Tuning a nanobody against a Streptomyces toxin domain

The target was a polymorphic toxin type 24 domain-containing protein from Streptomyces.

Target sequence: MPWCGIDLSSATPHSGRFPNSAKPNEVLVRGKHDGSVTAYAVYDDQGLPIKRVDVDPDSKPHGGVPAPHVLETTRNVNPKTGQTFLTWKKMPRPARPDELPQ

Starting nanobody, numbered sequentially along the chain: QVQLQESGGGLVQAGGSLRLSCAASGTDIRNYNAGWYRQAPGKERELVASIFTSGITLYADSVKGRFTISRDNAKNTVYLQMNSLKPEDTAVYYCAVRERSKYYSKTRDDYWGQGTQVTVSS

Predicted starting complex, target first:
Amino acid sequence: MPWCGIDLSSATPHSGRFPNSAKPNEVLVRGKHDGSVTAYAVYDDQGLPIKRVDVDPDSKPHGGVPAPHVLETTRNVNPKTGQTFLTWKKMPRPARPDELPQ
Amino acid sequence: QVQLQESGGGLVQAGGSLRLSCAASGTDIRNYNAGWYRQAPGKERELVASIFTSGITLYADSVKGRFTISRDNAKNTVYLQMNSLKPEDTAVYYCAVRERSKYYSKTRDDYWGQGTQVTVSS
């Protein structure tokens, strides 16, 4: 029976700041002592971050965008080497329903 | 023991409206995501509408603009307002709640109502 939102049951618990790299296709999740999820980070097939989703409605707004909100990376390509590198966008967006924890 | 009790189903003419209620007991629904599902004969049960603990809602494409999910935490009740009903909305409607995700656990408790029949005649 499908439920809406992201299924975080296979995500890896993490404490503190989310790293700049992780295992390929990894999802890291953190939360409060009571187990409630406060944020998660999604990594691409090279282990580079795609996004961080802040889900706690009591979180501080970023740029006037209240939680739940999403911080995303921008994908850039080095024209000399062809290598992809990521930078974090400065402005978050509101989270979509499919990005909220189940 | 958590129990969900649906009400408000029945027979209605096409174009009409119904309001389904799902009264919860044995827990505080503020900590649960809630949803309405439906199952027509010979079909798989499908999600109709969800409301997250944050208050954000999600609807199946087939009901967008016609149905509204809501909750009243003081009454411990979830609602589905169904407007502009069509014969294809005919189904058994189920209320369900799932405890919101906990990052250290792979299991979450789900609770389901027994269902209420909605029949829309042309």

Every structure here, and every judgment of whether a change helped binding, was computed rather than measured.

Trial 1 made I56→V in the binder's CDR2. The starting design could not be placed reliably on the target, so I56 had no assignable contacts. The predicted verdict was a gain, and the variant became the incumbent. V56 rested against target P68, P97 and L100, a nonpolar patch that may accommodate the shorter side chain more easily.

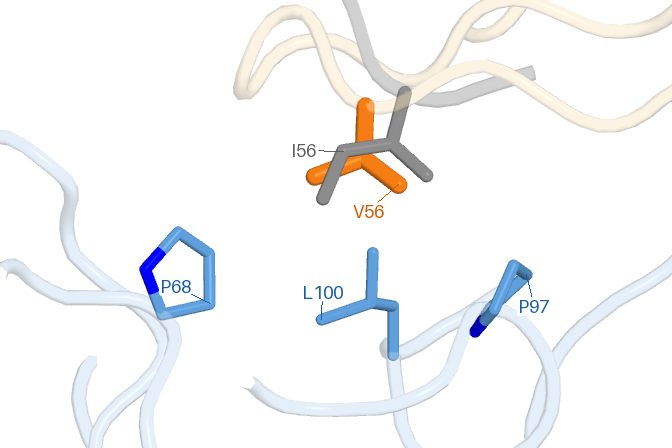
I56→V beside target P68, P97 and L100, with the old side chain gray, the new one orange and target residues blue. The close-ups each come from a single predicted structure, whose polar contacts are dashed; the description keeps to bonds found in a majority of the models.

Trial 2 combined L58→P + S101→T + Y103→L. In CDR2, L58 touched target C4 and P97. In CDR3, S101 hydrogen-bonded to target Q102, while Y103 lay across target P13, V29, R30, G31 and G35. The binder was now predicted to bind far more readily, and all three changes were kept. P58 retained leucine's partners, and T101 added packing against target V37, plausibly through its extra methyl. L103 preserved a backbone hydrogen bond with target G35 and left target P13 to binder Y104. Binder R108 also gained a hydrogen bond to the target's Q102 backbone. No single change could be credited.

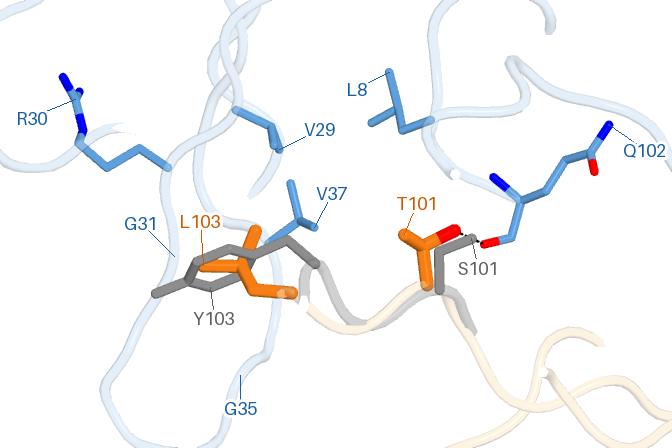
Y103→L and S101→T with target L8, V29, R30, G31, G35, V37 and Q102.

Trial 3 tried N33→K + F52→Y + L103→Y. N33, in CDR1, grazed target W3, P101 and Q102. F52, in CDR2, sat against target C4, G5, P97 and L100, and L103 covered the target's V29–G31 strand and G35. In this variant, the modelled interaction was greatly weakened. K33 and Y52 found hydrogen bonds to the target backbone and Y103 reached target P13 and V37, but binder T101 lost its bonds to target Q102. The new polar contacts may have displaced better ones.

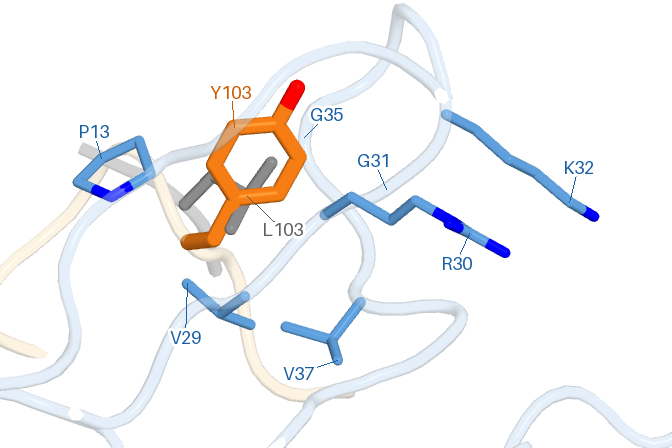
L103→Y with target P13, V29, R30, G31, K32, G35 and V37.

Trial 4 made V56→W, where the incumbent's valine touched target L100. The variant showed much poorer predicted binding and had no dependable placement. Since valine had also beaten isoleucine, this spot probably has little room for bulk.

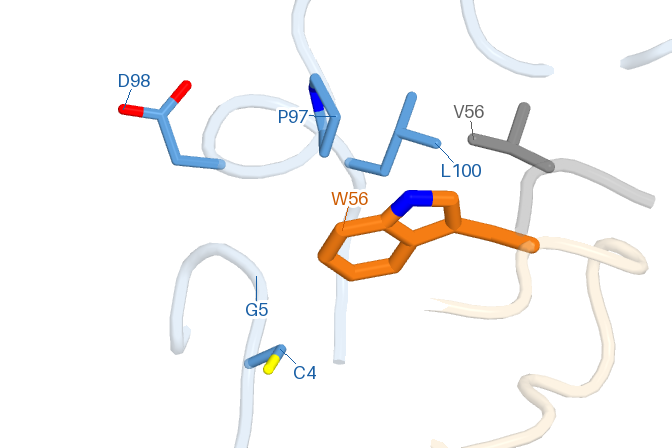
V56→W with target C4, G5, P97, D98 and L100.

Trial 5 tested F52→L, replacing the ring that met target C4, G5, P97 and L100. The computed effect on binding was detrimental. Leucine held only target L100, suggesting that a broad, flat ring spans this surface better than a smaller, branched side chain.

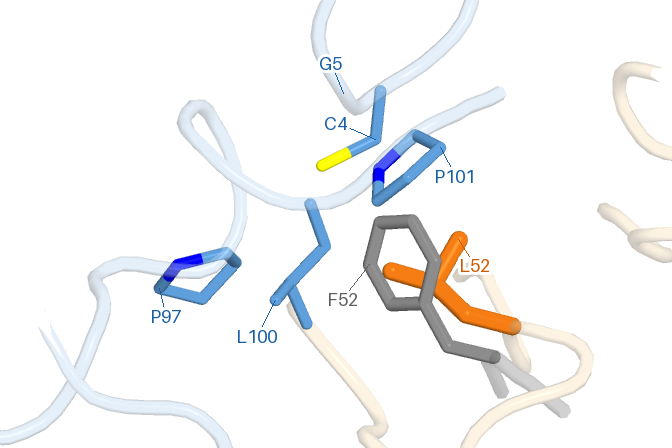
F52→L with target C4, G5, P97, L100 and P101.

Trial 6 paired R98→K + D110→E in CDR3. R98 leaned on target W3 and hydrogen-bonded to target Q102, while D110 only brushed W3. The predicted grip tightened, and this became the incumbent. K98 stayed against W3 but gave up the Q102 bond. E110 both packed against W3 and hydrogen-bonded to it, and binder framework residue Y37 joined in. Glutamate's extra reach may have helped enclose the tryptophan, outweighing contacts lost elsewhere, though neither change was tested alone.

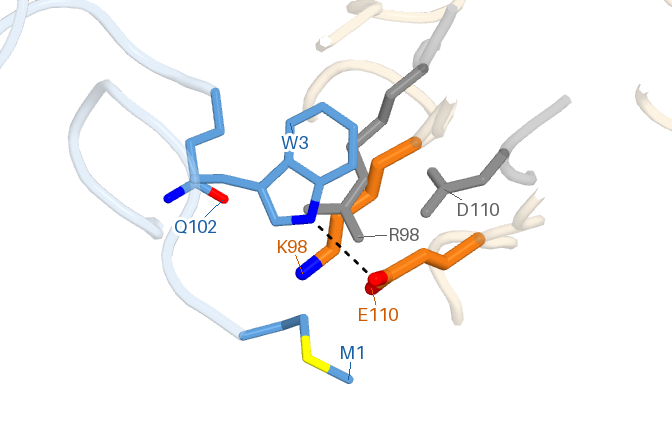
R98→K and D110→E with target M1, W3 and Q102.

Trial 7 combined A34→I + V97→P + Y104→W. A34 in CDR1 and V97 in CDR3 skimmed target W3, and Y104 lay against target P13. The computed verdict was a large loss, with no reliable binding arrangement. Proline may have distorted the base of CDR3, or either larger side chain may have caused crowding.

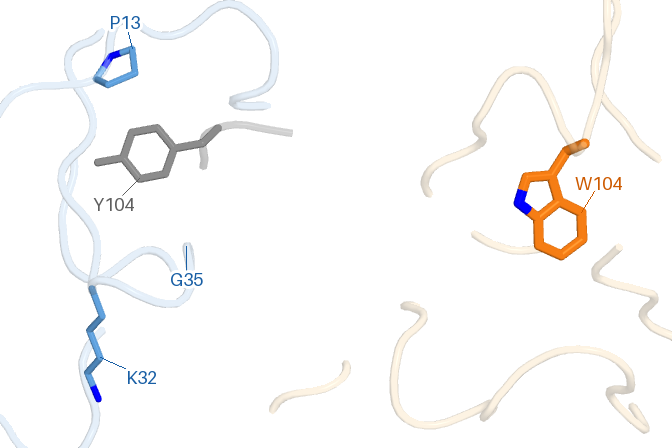
Y104→W, laid onto the earlier design's pose, with target P13, K32 and G35.

Trial 8 tried A34→M + G35→Y + L103→Q. The binder's A34 and G35 were only just in reach of target W3, while L103 covered the target's V29–G31 strand, G35 and V37. The binder was now expected to bind much less readily, and its position became uncertain. Added bulk could have blocked the space for W3, and polar glutamine may have been a poor match for the target's valines.

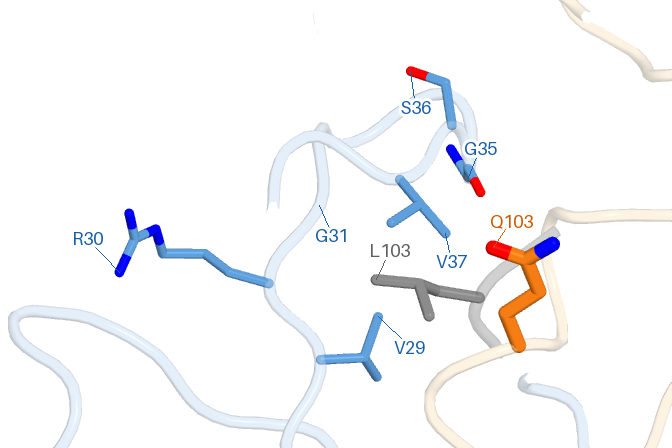
L103→Q with target V29, R30, G31, G35, S36 and V37.

Trial 9 made A96→L + K98→F, at CDR3 positions that both pressed against target W3. The predicted interaction was severely weakened, and no trustworthy complex emerged. Larger hydrophobic residues might seem natural partners for tryptophan, but here they may have filled the space it needed.

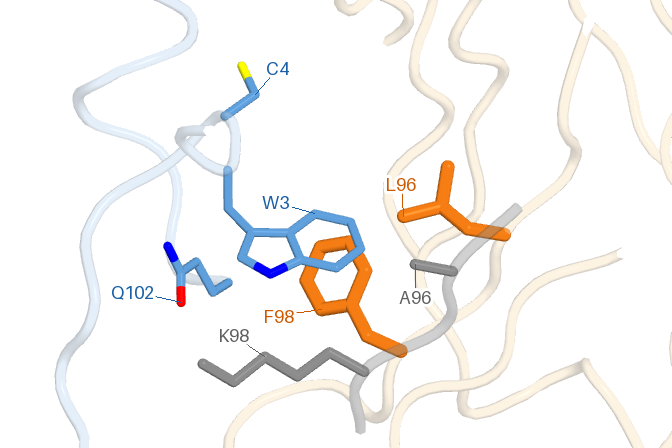
K98→F and A96→L with target W3, C4 and Q102.

Trial 10 tested R30→S in the binder's CDR1, where arginine had no consistent target partner. The variant showed essentially unchanged predicted binding, and the incumbent stayed. Serine found no partner either, as might be expected outside the interface.

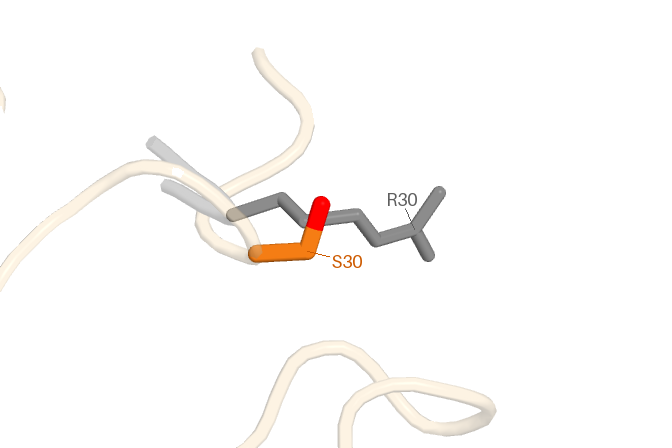
The binder's R30→S, with no target residue close enough to draw.

Trial 11 made D109→A, at a CDR3 residue without lasting contact with the target. The computed effect was about neutral, and the change was not kept. Alanine was similarly unengaged, suggesting that this charge mattered little.

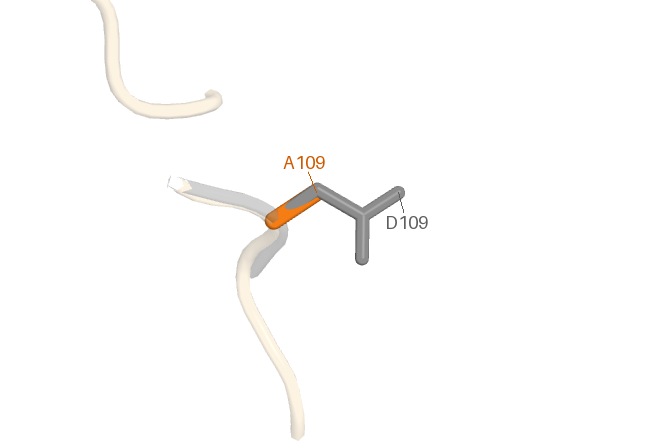
D109→A, with no target residue near enough to show.

Trial 12 paired F52→V + R100→N. F52 lay against target C4, G5 and L100, and R100, in CDR3, grazed target Q102. The modelled grip loosened sharply. N100 remained marginal, while V52 merely brushed target C4 and P101. Losing the ring was the likelier cause, given the result with leucine.

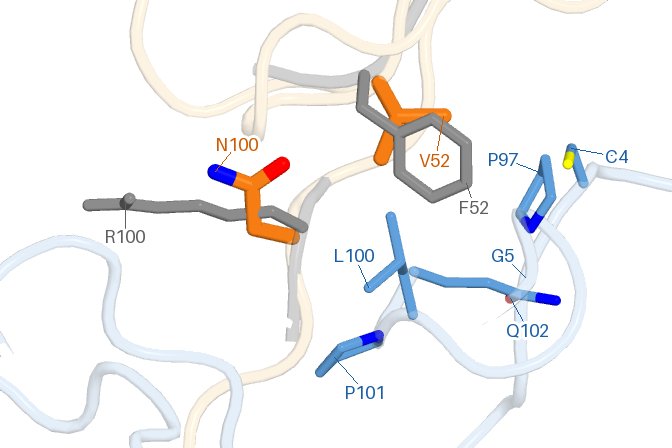
F52→V and R100→N with target C4, G5, P97, L100, P101 and Q102.

Trial 13 combined F52→I + R100→D + L103→V. F52 met target C4, G5 and L100, R100 skimmed target Q102, and L103 spanned the target's V29–G31 strand, G35 and V37. The predicted verdict was a heavy loss, and the binder could not be placed with confidence. Reduced reach at two packing sites may explain it, though the charge reversal could also have contributed.

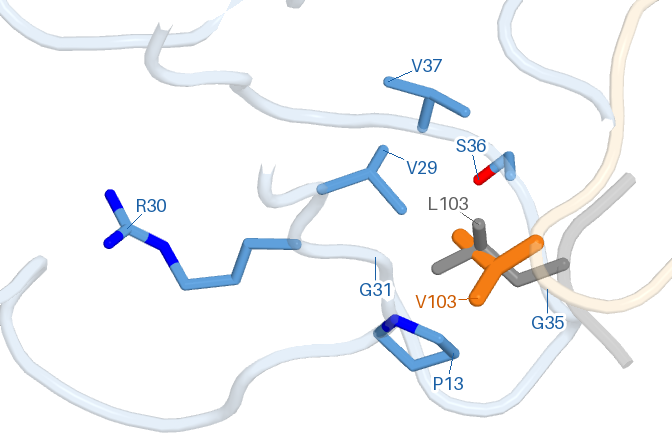
L103→V with target P13, V29, R30, G31, G35, S36 and V37.

Trial 14 tried P58→L + L103→Y, restoring two starting residues. P58 touched target C4 and P97, and L103 occupied its patch along the target strand. The binder was now predicted to bind far less readily. L58 kept the same partners, Y103 traded target V37 for P13, and binder W112 lost target M1. These modest shifts did not readily explain so large a drop, but the result suggested that P58, L103 or both had contributed in trial 2.

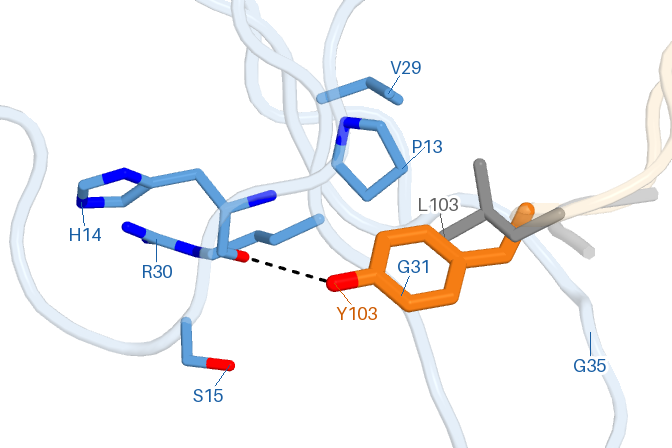
L103→Y with target P13, H14, S15, V29, R30, G31 and G35.

Trial 15 made T101→R + R108→K in CDR3. T101 touched target V37 and bonded to the target's Q102 backbone. R108 formed a salt bridge with target D7 and also held Q102 by packing and hydrogen bonding. In this variant, the computed interaction was weakened. R101 reached target L8 and S9 but lost V37 and part of the bonding to Q102, while K108 kept only the salt bridge. Preserving the charge pair was apparently not enough with Q102 less well held.

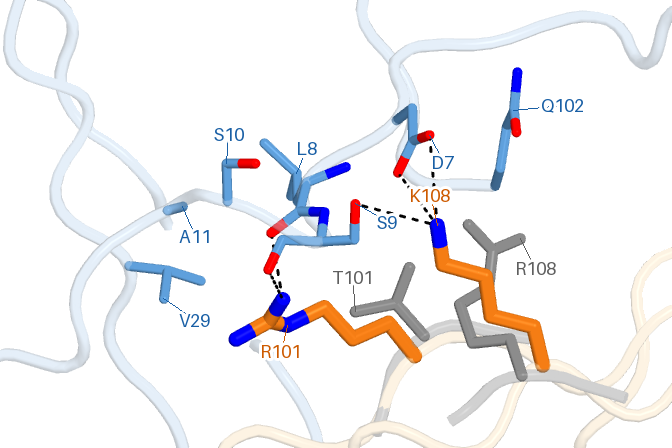
T101→R and R108→K with target D7, L8, S9, S10, A11, V29 and Q102.

Trial 16 combined P58→M + Y104→S + R108→L. P58 met target C4 and P97, Y104 met target P13, and R108 engaged target D7 and Q102. The variant showed much poorer predicted binding. M58 kept proline's partners, but S104 and L108 made no sustained contact. Losing the aromatic packing and the salt bridge probably hurt, although their shares could not be separated.

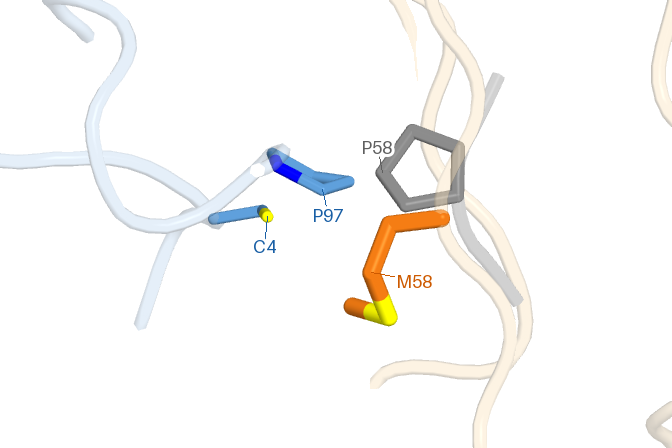
P58→M with target C4 and P97.

The best design overall came from trial 6 and carried I56→V + L58→P + R98→K + S101→T + Y103→L + D110→E. It had a confidently modelled interface and was predicted to bind far better than the start.

Final sequence: QVQLQESGGGLVQAGGSLRLSCAASGTDIRNYNAGWYRQAPGKERELVASIFTSGVTPYADSVKGRFTISRDNAKNTVYLQMNSLKPEDTAVYYCAVKERTKLYSKTRDEYWGQGTQVTVSS

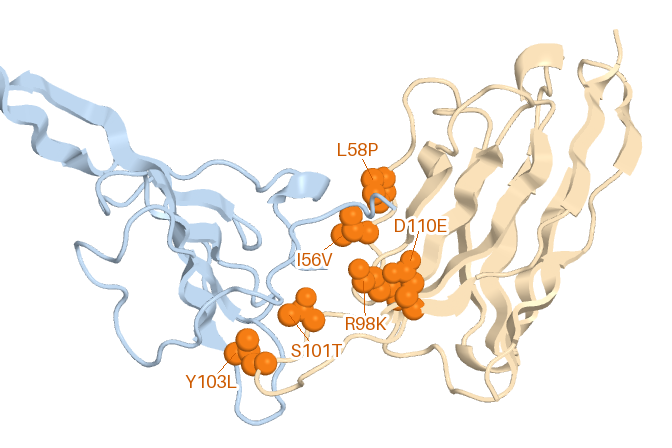
The whole final complex, with the target pale blue, the binder pale orange and side chains that differ from the start as orange spheres.

Against this target, the predictions favor a binder that surrounds target W3 without crowding it: small A96, packing from Y37 and K98, and a hydrogen-bonding glutamate at 110. The framework contributes too, with Y37 bonding to the target's P2 backbone and W112 resting on target M1. In CDR2, they favor phenylalanine at 52, compact valine at 56 and proline at 58, together covering target C4, G5, P97 and L100.

In CDR3, they favor threonine at 101 for target V37 and the Q102 backbone, leucine at 103 along the target strand, tyrosine at 104 against target P13, and arginine at 108 bridging target D7 and Q102. Binder positions 30 and 109 appeared tolerant. The predictions argue against bulk at 56 and losing the ring at 52. Less certainly, because the changes came in groups, they also disfavor large residues around target W3 and trading the hold on target Q102 for new contacts elsewhere.